The target is a phage tail assembly protein from Bradyrhizobium, and the chain shown may be only one domain of it: MSDTKFKLSKALQTHSGEVSELTLKEPTARLFVAHGEPFKIRVITNADESQNVEYDFDNAKMVKFLAGMVEPKVDDLIIGGLRASDYLSLRMRAAEVIIGITGTDPTQPSAA
The starting binder is a nanobody of 112 residues: EVQLVESGGGLVQAGGSLRLSCVASGIDHMSPEMAWYRQPPGNERDWVATIFGRLTLYADSVKGRFTVSRDNAKNTLYLQMNSLEPEDTATYYCWDNLRKIWGQGTLVTVSS

Predicted starting complex, target first:
Amino acid sequence: MSDTKFKLSKALQTHSGEVSELTLKEPTARLFVAHGEPFKIRVITNADESQNVEYDFDNAKMVKFLAGMVEPKVDDLIIGGLRASDYLSLRMRAAEVIIGITGTDPTQPSAA
Amino acid sequence: EVQLVESGGGLVQAGGSLRLSCVASGIDHMSPEMAWYRQPPGNERDWVATIFGRLTLYADSVKGRFTVSRDNAKNTLYLQMNSLEPEDTATYYCWDNLRKIWGQGTLVTVSS
């Protein structure tokens, strides 16, 4: 079970009461089929020749993914009401979960 | 508090090998993107390698000799350094690109 817990800095108010912690679940293929890719990855070559990766988030798709990934269940409108700092952190944690689905090779060196 | 601690440095003869480790603490998972940098004595910090999931990227000077890898279960990043040369002498640092934190460094000295 690959549950990722995320504590909110400001609790969400829902019909079921106050929520101060979300659990991120692995997305199903249905989320990708319905919404497409919630982010893209770019390799950046810096002036000093170093290379790193940057995310290019689609926030509209990301809120749809979060609504389908979190427990307790909150819809995308409630996700949109998060404090901005909580949203930005949560989307990064969700991206980490999504990447883990595609790159599960915990003890092997890179094949690149 | 998230901390990165490098180890495995030491004195080695030219042509030898070392494996460096970087253990991340204070988090459930390492960032998807981690990197190694090195600082030769009296010089600026140079990029060595980046790992993003299964993607690996290397500076030209180490390509074919160094291999970056990770073990997510142990929250550990590795750098396997083969065919070491005196110009590889440096303090090696682990870098978490998402969290923007450095490790404390581990010294590698390659003697001729």
């Amino acid at each position: 079970m690959s549950d990722t817990k995320f504590k909110l800095s400001k609790a969400l108010q829902t019909h079921s009461g106050e929520v101060s912690e979300l659990t991120l679940k692995e997305p199903t293929a249905r989320l990708f089929v319905a919404h497409g890719e919630p982010f893209k990855i770019r390799v950046i070559t810096n002036a000093d020749e170093s290379q790193n990766v940057e995310y290019d988030f689609d926030n509209a798709k990301m809120v749809k993914f979060l609504a389908g990934m979190v427990e307790p269940k909150v819809d995308d409108l409630i996700i949109g009401g998060l404090r901005a700092s909580d949203y930005l952190s949560l989307r990064m944690r969700a991206a980490e979960v999504i990447i883990g689905i595609t790159g599960t090779d915990p003890t092997q060196p890179s094949a690149a | 508090e998230v901390q990165l601690v490098e180890s495995g440095g030491g004195l080695v003869q030219a042509g030898g090998s070392l494996r460096l480790s970087c253990v991340a603490s204070g988090i459930d998972h390492m960032s998807p993107e981690m990197a190694w940098y090195r600082q030769p004595p009296g010089n600026e910090r140079d990029w060595v390698a980046t790992i993003f999931g299964r993607l690996t990227l290397y500076a030209d000077s180490v390509k074919g000799r160094f291999t970056v890898s990770r073990d997510n279960a142990k929250n550990t990043l590795y750098l396997q350094m083969n065919s070491l040369e005196p110009e590889d002498t440096a303090t090696y640092y682990c870098w978490d690109n998402l969290r923007k934190i450095w490790g404390q460094g581990t010294l590698v000295t390659v003697s001729s």

Residues are numbered sequentially along each chain, not by an antibody scheme. All structures here, and every effect on binding described, came from a structure prediction model; none was measured at the bench.

The modelled site combined a strand of the target, running from Ser50 through Val53 to Tyr55, with a greasy patch formed by Ile41 and Ile99 and a helix carrying Met92 and Glu96. In the starting design, CDR2 did much of the work. Its Phe52 lay against Ile41, Val53, Tyr55 and Ile99, the side chain of Thr50 hydrogen-bonded to the backbone of Gln51, and Leu57 also rested on Gln51. From CDR1, Pro32 covered Glu96 and Ile99, while Glu33 met Asn52 and Val53 and hydrogen-bonded to the backbone of Val53. Framework Trp47 sat on Ser50 and Gln51, and Leu98 in CDR3 reached Met92. This design was the first reference.

The first candidate carried R54L + L55A + L57G + L98F. In CDR2, Arg54 had only grazed the target's Asp105, Leu55 had brushed Val43 and Val53, and Leu57 had rested on Gln51; in CDR3, Leu98 had touched Met92. The binder with these four mutations was predicted to be a far weaker hit than the reference, which stayed in place. The model gave no trustworthy placement, so there were no new contacts to read. The set removed a positive charge and trimmed two greasy side chains, which may have cost it, but the mutations could not be separated.

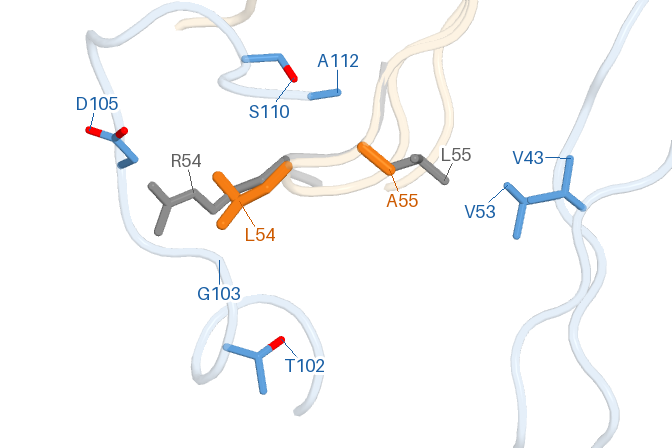
R54L and L55A in orange over the old side chains in gray, with target residues including Val43, Val53 and Asp105 in blue. These views use one predicted model apiece and draw its polar contacts as dashes; the description keeps to bonds found in a majority of the models.

The next candidate combined D28E + F52W + G53V + L57M. Asp28 in CDR1 had skimmed the target's Arg93, and Gly53 in CDR2 had no steady contact; Phe52 and Leu57 made the contacts given above. Following these mutations, binding to the target was predicted to be enhanced, and all four were carried forward. Trp52 kept Ile41, Val53 and Ile99 and added a hydrogen bond to Tyr55. Met57 reached Val43 as well as Gln51, Val53 grazed Ile99, and Glu28 now skirted Met1 and Asp3. The pose also shifted, bringing His29 onto Thr102 and Pro32 onto Ile101. Tryptophan's ability to pair a large aromatic surface with a hydrogen bond was a plausible contributor, though the mutations came as a group.

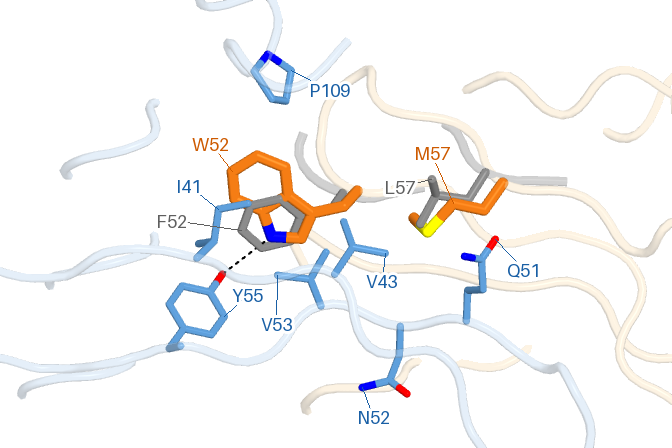
F52W and L57M beside the target's Ile41, Val43, Gln51, Val53 and Tyr55.

E33Q + L55M followed. Glu33 in CDR1 touched the target's Asn52 and Val53 and hydrogen-bonded to the backbone of Val53, while Leu55 in CDR2 only grazed Val43. Within the binder, this pair of changes was predicted to increase affinity for the target, and both were kept. Gln33 preserved all of Glu33's contacts, and Met55 now lay against Val43 and Pro106. The pose moved and His29 lost Thr102. Glutamine can hydrogen-bond without carrying a negative charge, which may have suited this stretch better, but Met55 had changed too.

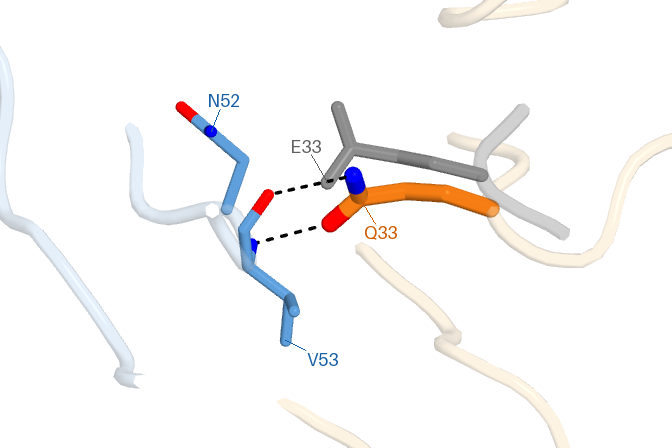
E33Q facing the target's Asn52 and Val53.

M55L put the earlier leucine back at position 55, where Met55 had been resting on the target's Val43 and Pro106. So here's the deal with the M55L variant: it was predicted to bind the target about the same, and the reference kept Met55. Leu55 gave up Pro106 and merely brushed Val43 and Val53. Both side chains are greasy, and the extra reach of methionine apparently added little. Because this candidate differed from the previous reference only by E33Q, the earlier predicted gain seemed to come mostly from Gln33.

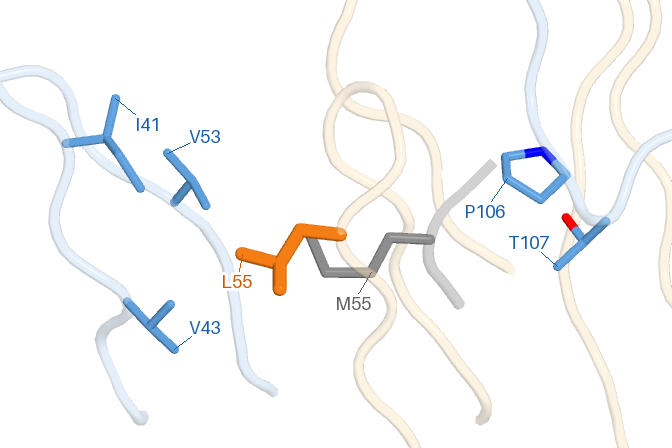
M55L near the target's Val43, Val53 and Pro106.

T50S altered a CDR2 residue whose side chain hydrogen-bonded to the backbone of the target's Gln51. Predicted affinity of the binder for the target following T50S, with the reference as the yardstick, decreased, so Thr50 stayed. Ser50 kept the hydrogen bond, and the shifted pose even brought His29 onto Thr102 and Trp52 onto Tyr55. These contacts did not explain the loss. Serine lacks threonine's methyl group, so a little lost greasy surface was one possible reason.

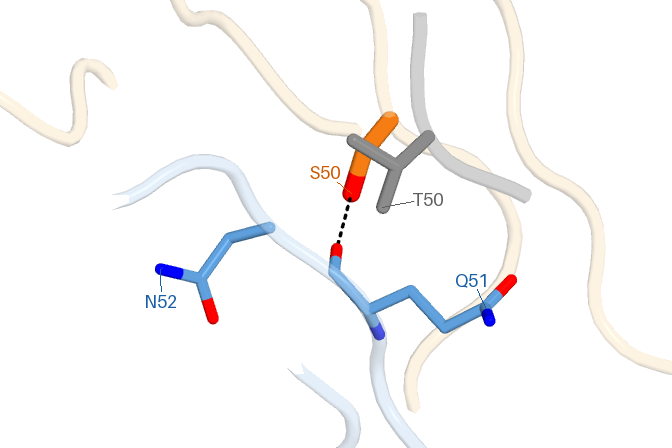
T50S beside the target's Gln51 and Asn52.

P32T + W52N changed one residue in CDR1 and one in CDR2. Pro32 lay on the target's Glu96 and Ile99; Trp52 covered Ile41, Val53, Ile99 and Thr104 and hydrogen-bonded to Tyr55. The binder with both mutations was expected to be a much weaker hit than the reference, which was retained. No dependable pose emerged. Asparagine is small and polar, a poor substitute for a large aromatic ring on a mostly greasy surface, though P32T may have contributed.

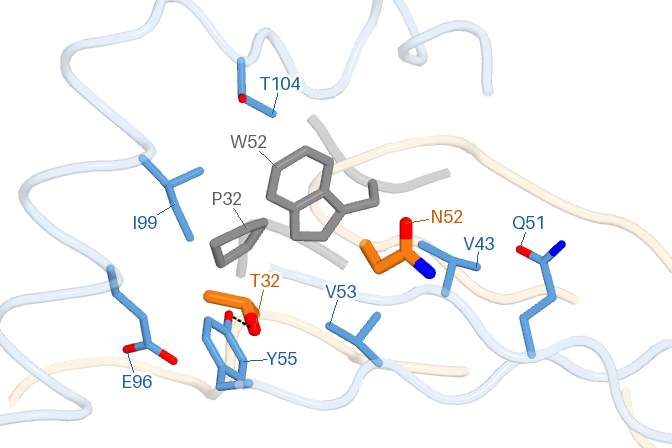
P32T and W52N with the target's Val53, Tyr55, Glu96 and Ile99.

P32V + T56S + M57F + L98D spread over all three loops. Pro32 lay on the target's Glu96 and Ile99, Met57 on Val43 and Gln51, and Leu98 on Met92, while Thr56 had no steady contact. Following these mutations, binding was predicted to be reduced, and none was adopted. In a shifted pose, Val32 moved to Ile101, Phe57 held Val43 and Gln51 and added Val53, Ser56 still touched nothing steadily, and Trp52 lost Ile99. Asp98 ended up near Glu96; repulsion between the two negative charges was a likely cost, but not provably the only one.

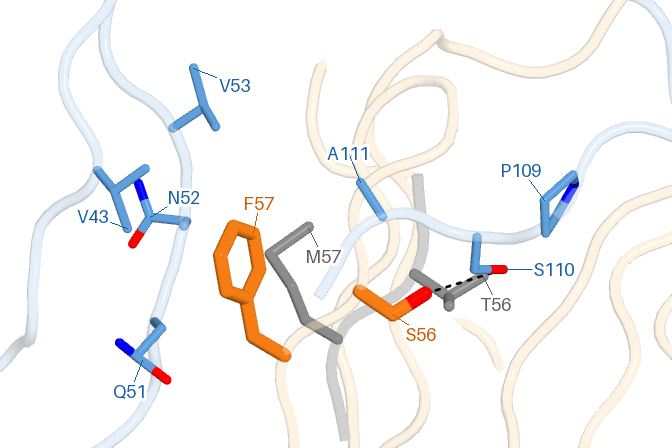
T56S and M57F near the target's Val43, Gln51 and Val53.

T50V + R54K changed two CDR2 residues: Thr50, with its side-chain hydrogen bond to the backbone of the target's Gln51, and Arg54, by now resting on Pro106. Within the binder, the double change was predicted to sharply decrease affinity for the target, and the reference stood. The model offered no reliable contacts for either new residue. Valine has no hydroxyl and cannot replace threonine's side-chain hydrogen bond, which may account for part of the loss. Lysine kept the positive charge, so its share was unclear.

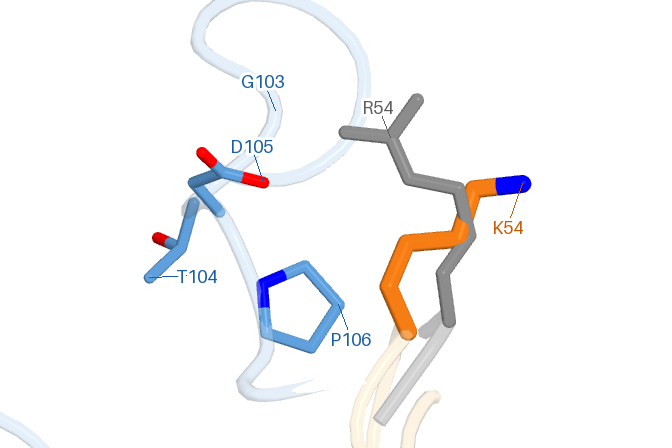
R54K laid onto the reference pose, near the target's Asp105 and Pro106.

M57L restored the starting residue at position 57, where Met57 lay against the target's Val43 and Gln51. So here's the deal with the M57L variant: the model expected it to bind the target about the same, and Met57 was kept. Leu57 held the same two residues, and Trp52 additionally lay against Tyr55. Two uncharged, greasy side chains of similar size were apparently interchangeable here.

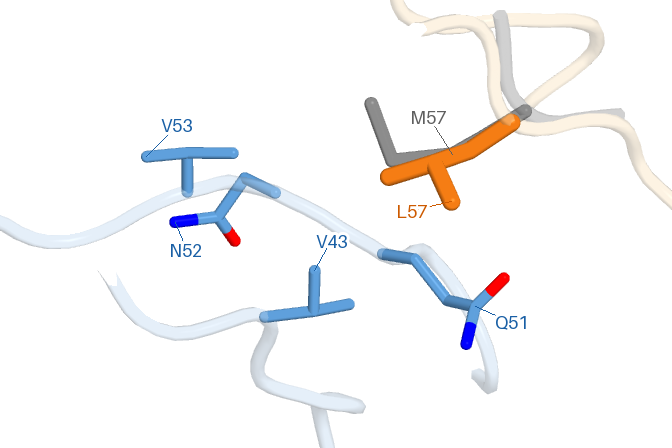
M57L with the target's Val43, Gln51, Asn52 and Val53.

Q33L + T56P + Y58L + L98N came next. Gln33 touched the target's Asn52 and Val53 and hydrogen-bonded to the backbone of Val53; Leu98 rested on Met92, Tyr58 in CDR2 grazed Gln51, and Thr56 had no steady contact. Predicted affinity for the target following the four mutations, with the reference for comparison, decreased, and none was carried forward. Leu33 kept its neighbors but lost the hydrogen bond, as a purely hydrocarbon side chain must. Asn98 hydrogen-bonded to Tyr55 and Glu96 and lay against Tyr55 and Met92, Asn97 bonded to the backbone of Val53, and Arg99 formed a salt bridge with Glu96. Against that, the shifted pose lost Trp47's contact with Gln51 and the hydrogen bonds from Thr50 and Trp52. Pro56 and Leu58 had no steady contacts.

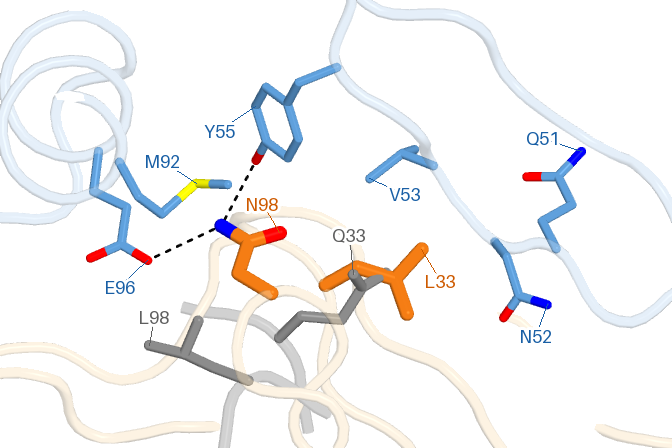
Q33L and L98N among the target's Asn52, Val53, Tyr55, Met92 and Glu96.

Q33Y + Y58N changed Gln33, with its contacts to the target's Asn52 and Val53 and its hydrogen bond to the Val53 backbone, along with Tyr58, which only skimmed Gln51. The binder with this pair was predicted to be a far weaker hit than the reference, which remained. No credible pose was found. Tyrosine is much bulkier than glutamine and may not have fitted against the strand, although Y58N could have added to the damage.

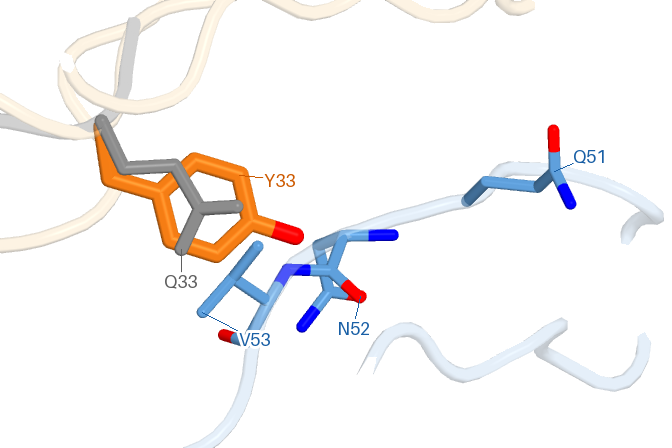
Q33Y laid onto the reference pose, beside the target's Gln51, Asn52 and Val53.

V53I + M57D affected CDR2 only. Val53 of the binder lay on the target's Ile99, and Met57 on Val43 and Gln51. Following the two mutations, binding was predicted to be greatly reduced, and both were dropped. The model could not place the new residues with any assurance. V53I was a modest change in size, whereas M57D put a negative charge where a greasy side chain had met Val43. The latter looked the likelier culprit, but neither was tried alone.

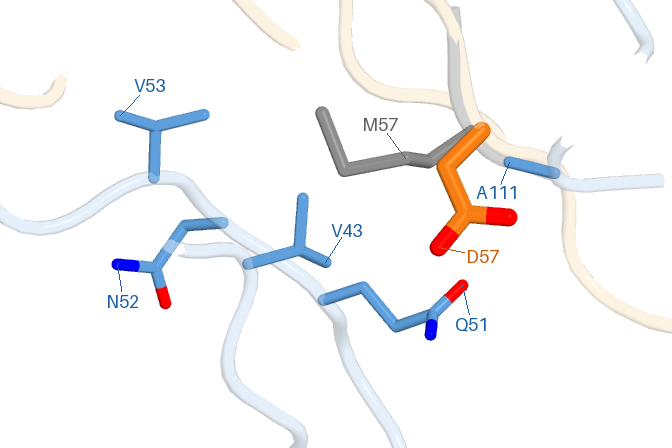
M57D laid onto the reference pose, near the target's Val43, Gln51 and Val53.

W52F returned position 52 to the starting phenylalanine. Trp52 covered the target's Ile41, Val53, Ile99 and Thr104 and hydrogen-bonded to Tyr55. Within the binder, the W52F change was predicted to decrease affinity for the target, so Trp52 stayed. Phe52 still lay on Ile41, Val53, Tyr55 and Ile99, but the pose shifted and both the hydrogen bond and the Thr104 contact were gone. Phenylalanine is aromatic but its side chain cannot hydrogen-bond in that way, a reasonable explanation for a single mutation.

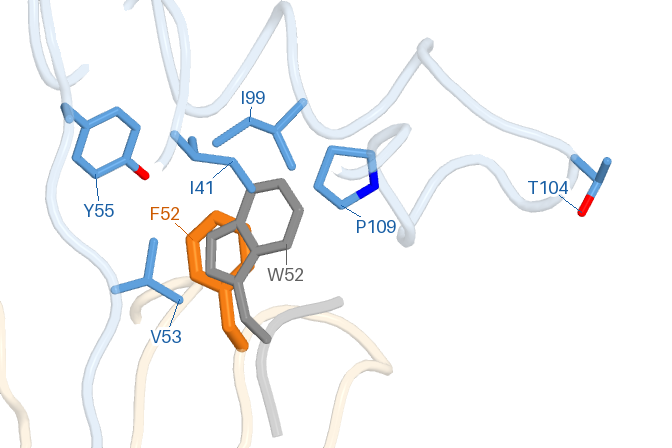
W52F with the target's Ile41, Val53, Tyr55, Ile99 and Thr104.

R54P + L98R paired CDR2 with CDR3. Arg54 rested on the target's Pro106 and Leu98 on Met92. So here's the deal with the R54P + L98R variant: it was predicted to bind the target much worse, and the reference held. No convincing pose was available. Proline removed the charge at 54 and arginine placed one where leucine had met a greasy methionine; either could have hurt.

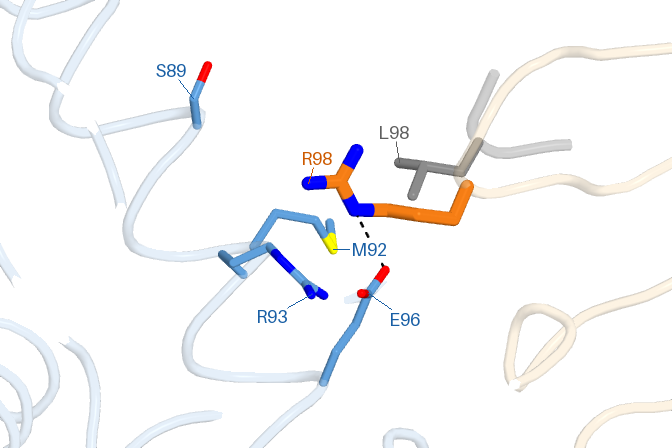
L98R near the target's Met92, Arg93 and Glu96.

Q33Y + W52E + R54V + L98K altered four contact residues together: Gln33 on the target's Asn52 and Val53, Trp52 on its greasy patch and Tyr55, Arg54 on Pro106, and Leu98 on Met92. Predicted affinity for the target, compared with the reference, decreased steeply, and nothing was carried forward. The new side chains had no dependable placement. Glutamate, charged and without an aromatic ring, was a poor match for tryptophan's surroundings, but the loss could not be assigned to it alone.

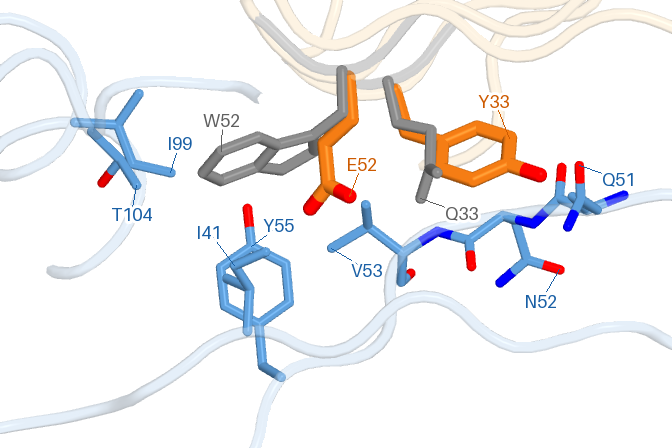
Q33Y and W52E laid onto the reference pose, with the target's Ile41, Val53, Tyr55 and Ile99.

R54S + L98I again touched Arg54, against the target's Pro106, and Leu98, against Met92. The binder with both mutations was predicted to be a far weaker hit than the reference, which was unchanged. The model gave no usable pose. L98I kept a greasy side chain of the same size, while serine at 54 was short and uncharged, so suspicion fell more on R54S without being settled.

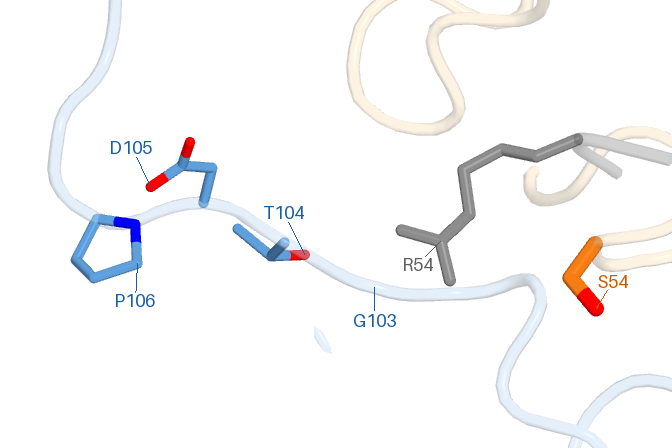
R54S near the target's Asp105 and Pro106.

P32R + Q33E + T50V + R54I covered CDR1 and CDR2. Pro32 lay on the target's Glu96 and Ile99, Gln33 on Asn52 and Val53, and Arg54 on Pro106, while Thr50 hydrogen-bonded to the backbone of Gln51. Following these mutations, binding was predicted to be drastically reduced, and the reference stayed. No firm contacts could be read. Valine's missing hydroxyl and isoleucine's missing charge were both possible causes, and the combination hid their separate weights.

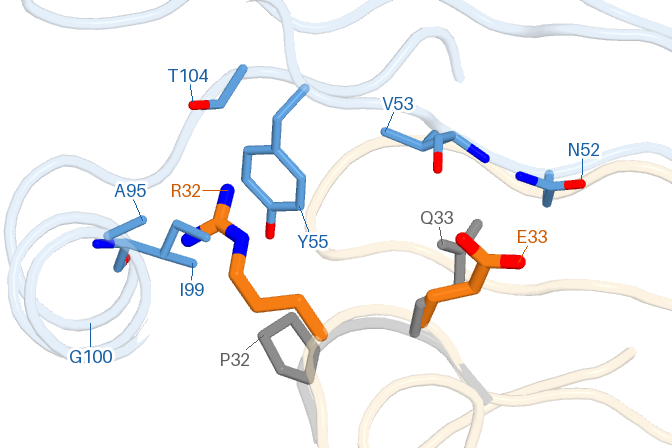
P32R and Q33E laid onto the reference pose, near the target's Asn52, Val53, Ala95 and Ile99.

R54I was then tried alone, replacing the CDR2 arginine that rested on the target's Pro106. Within the binder, this one change was predicted to decrease affinity for the target by a wide margin, and Arg54 was retained. Again there was no reliable pose. Isoleucine is greasy enough for Pro106 but carries no positive charge to offer nearby Asp105, which may be why it failed.

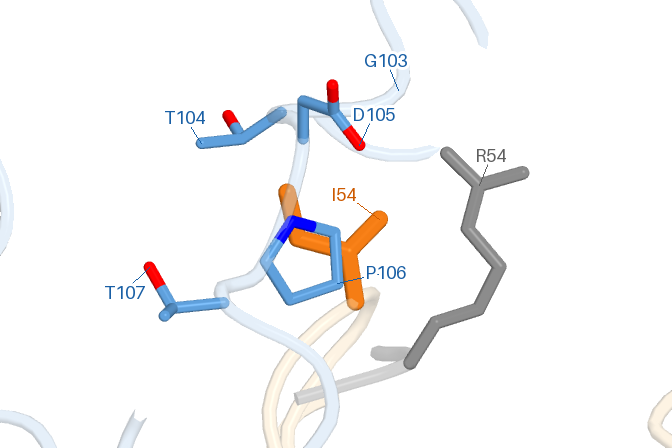
R54I laid onto the reference pose, with the target's Asp105 and Pro106.

P32A replaced the CDR1 proline that lay against the target's Glu96 and Ile99. So here's the deal with the P32A variant: it was predicted to bind the target better, and Ala32 was adopted. The backbone of Ala32 hydrogen-bonded to Glu96, and Leu98 now also lay against Glu96. Proline's ring limits hydrogen bonding by its own backbone, so relieving that limit was a likely reason.

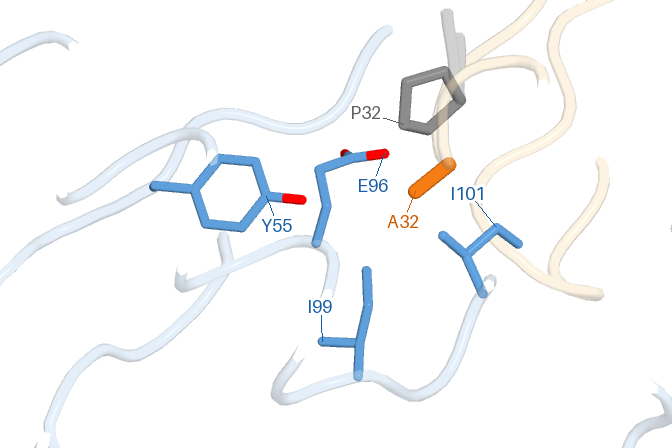
P32A beside the target's Tyr55, Glu96, Ile99 and Ile101.

That candidate was the overall best, predicted to be far better than the start, with moderate confidence in its interface. It carried D28E + P32A + E33Q + F52W + G53V + L55M + L57M: EVQLVESGGGLVQAGGSLRLSCVASGIEHMSAQMAWYRQPPGNERDWVATIWVRMTMYADSVKGRFTVSRDNAKNTLYLQMNSLEPEDTATYYCWDNLRKIWGQGTLVTVSS

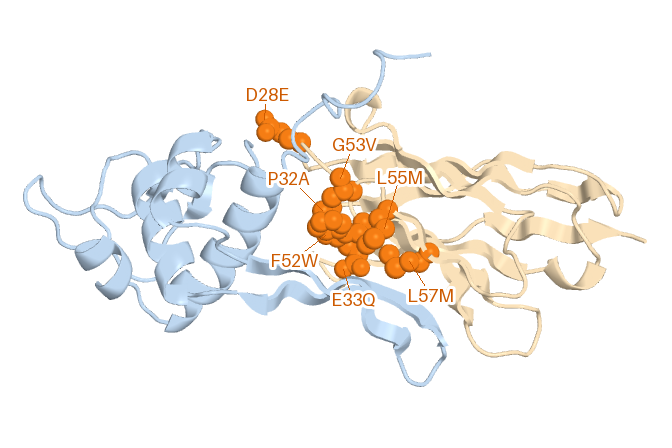
The whole final complex, target in pale blue and binder in pale orange, with the side chains that differ from the start as orange spheres.

In the final model, Arg54 formed a salt bridge with the target's Asp105 and Arg99 formed one with Asp3. Glu28 and His29 also hydrogen-bonded around Asp3, although Glu28 shares its negative charge.

Taken together, the predictions favored a binder that covers the target's Ile41, Val53 and Ile99 with a large aromatic residue able to hydrogen-bond to Tyr55. Tryptophan at 52 did this, and phenylalanine alone was predicted to be weaker. Position 50 favored threonine, with both its hydroxyl and its methyl: serine alone lost ground, and valine appeared only in failing groups. Position 33 favored a neutral side chain that hydrogen-bonds to the strand, as glutamine did; leucine and tyrosine fared badly, but always in company. Arginine at 54 looked essential, since isoleucine alone was predicted to be severely damaging. No other replacement there succeeded, though lysine was never tested by itself.

At 32, alanine was favored over proline; valine, threonine and arginine were tried only alongside other changes. Positions 55 and 57 accepted methionine or leucine about equally, so greasy side chains are the sensible choice and a negative charge at 57 a risk. Leucine at 98 suited Met92, and every candidate that replaced it was predicted to be weaker, though never through that change alone. An acid there is best avoided because Glu96 is close. The separate value of Glu28 and Val53 in the binder remains unknown.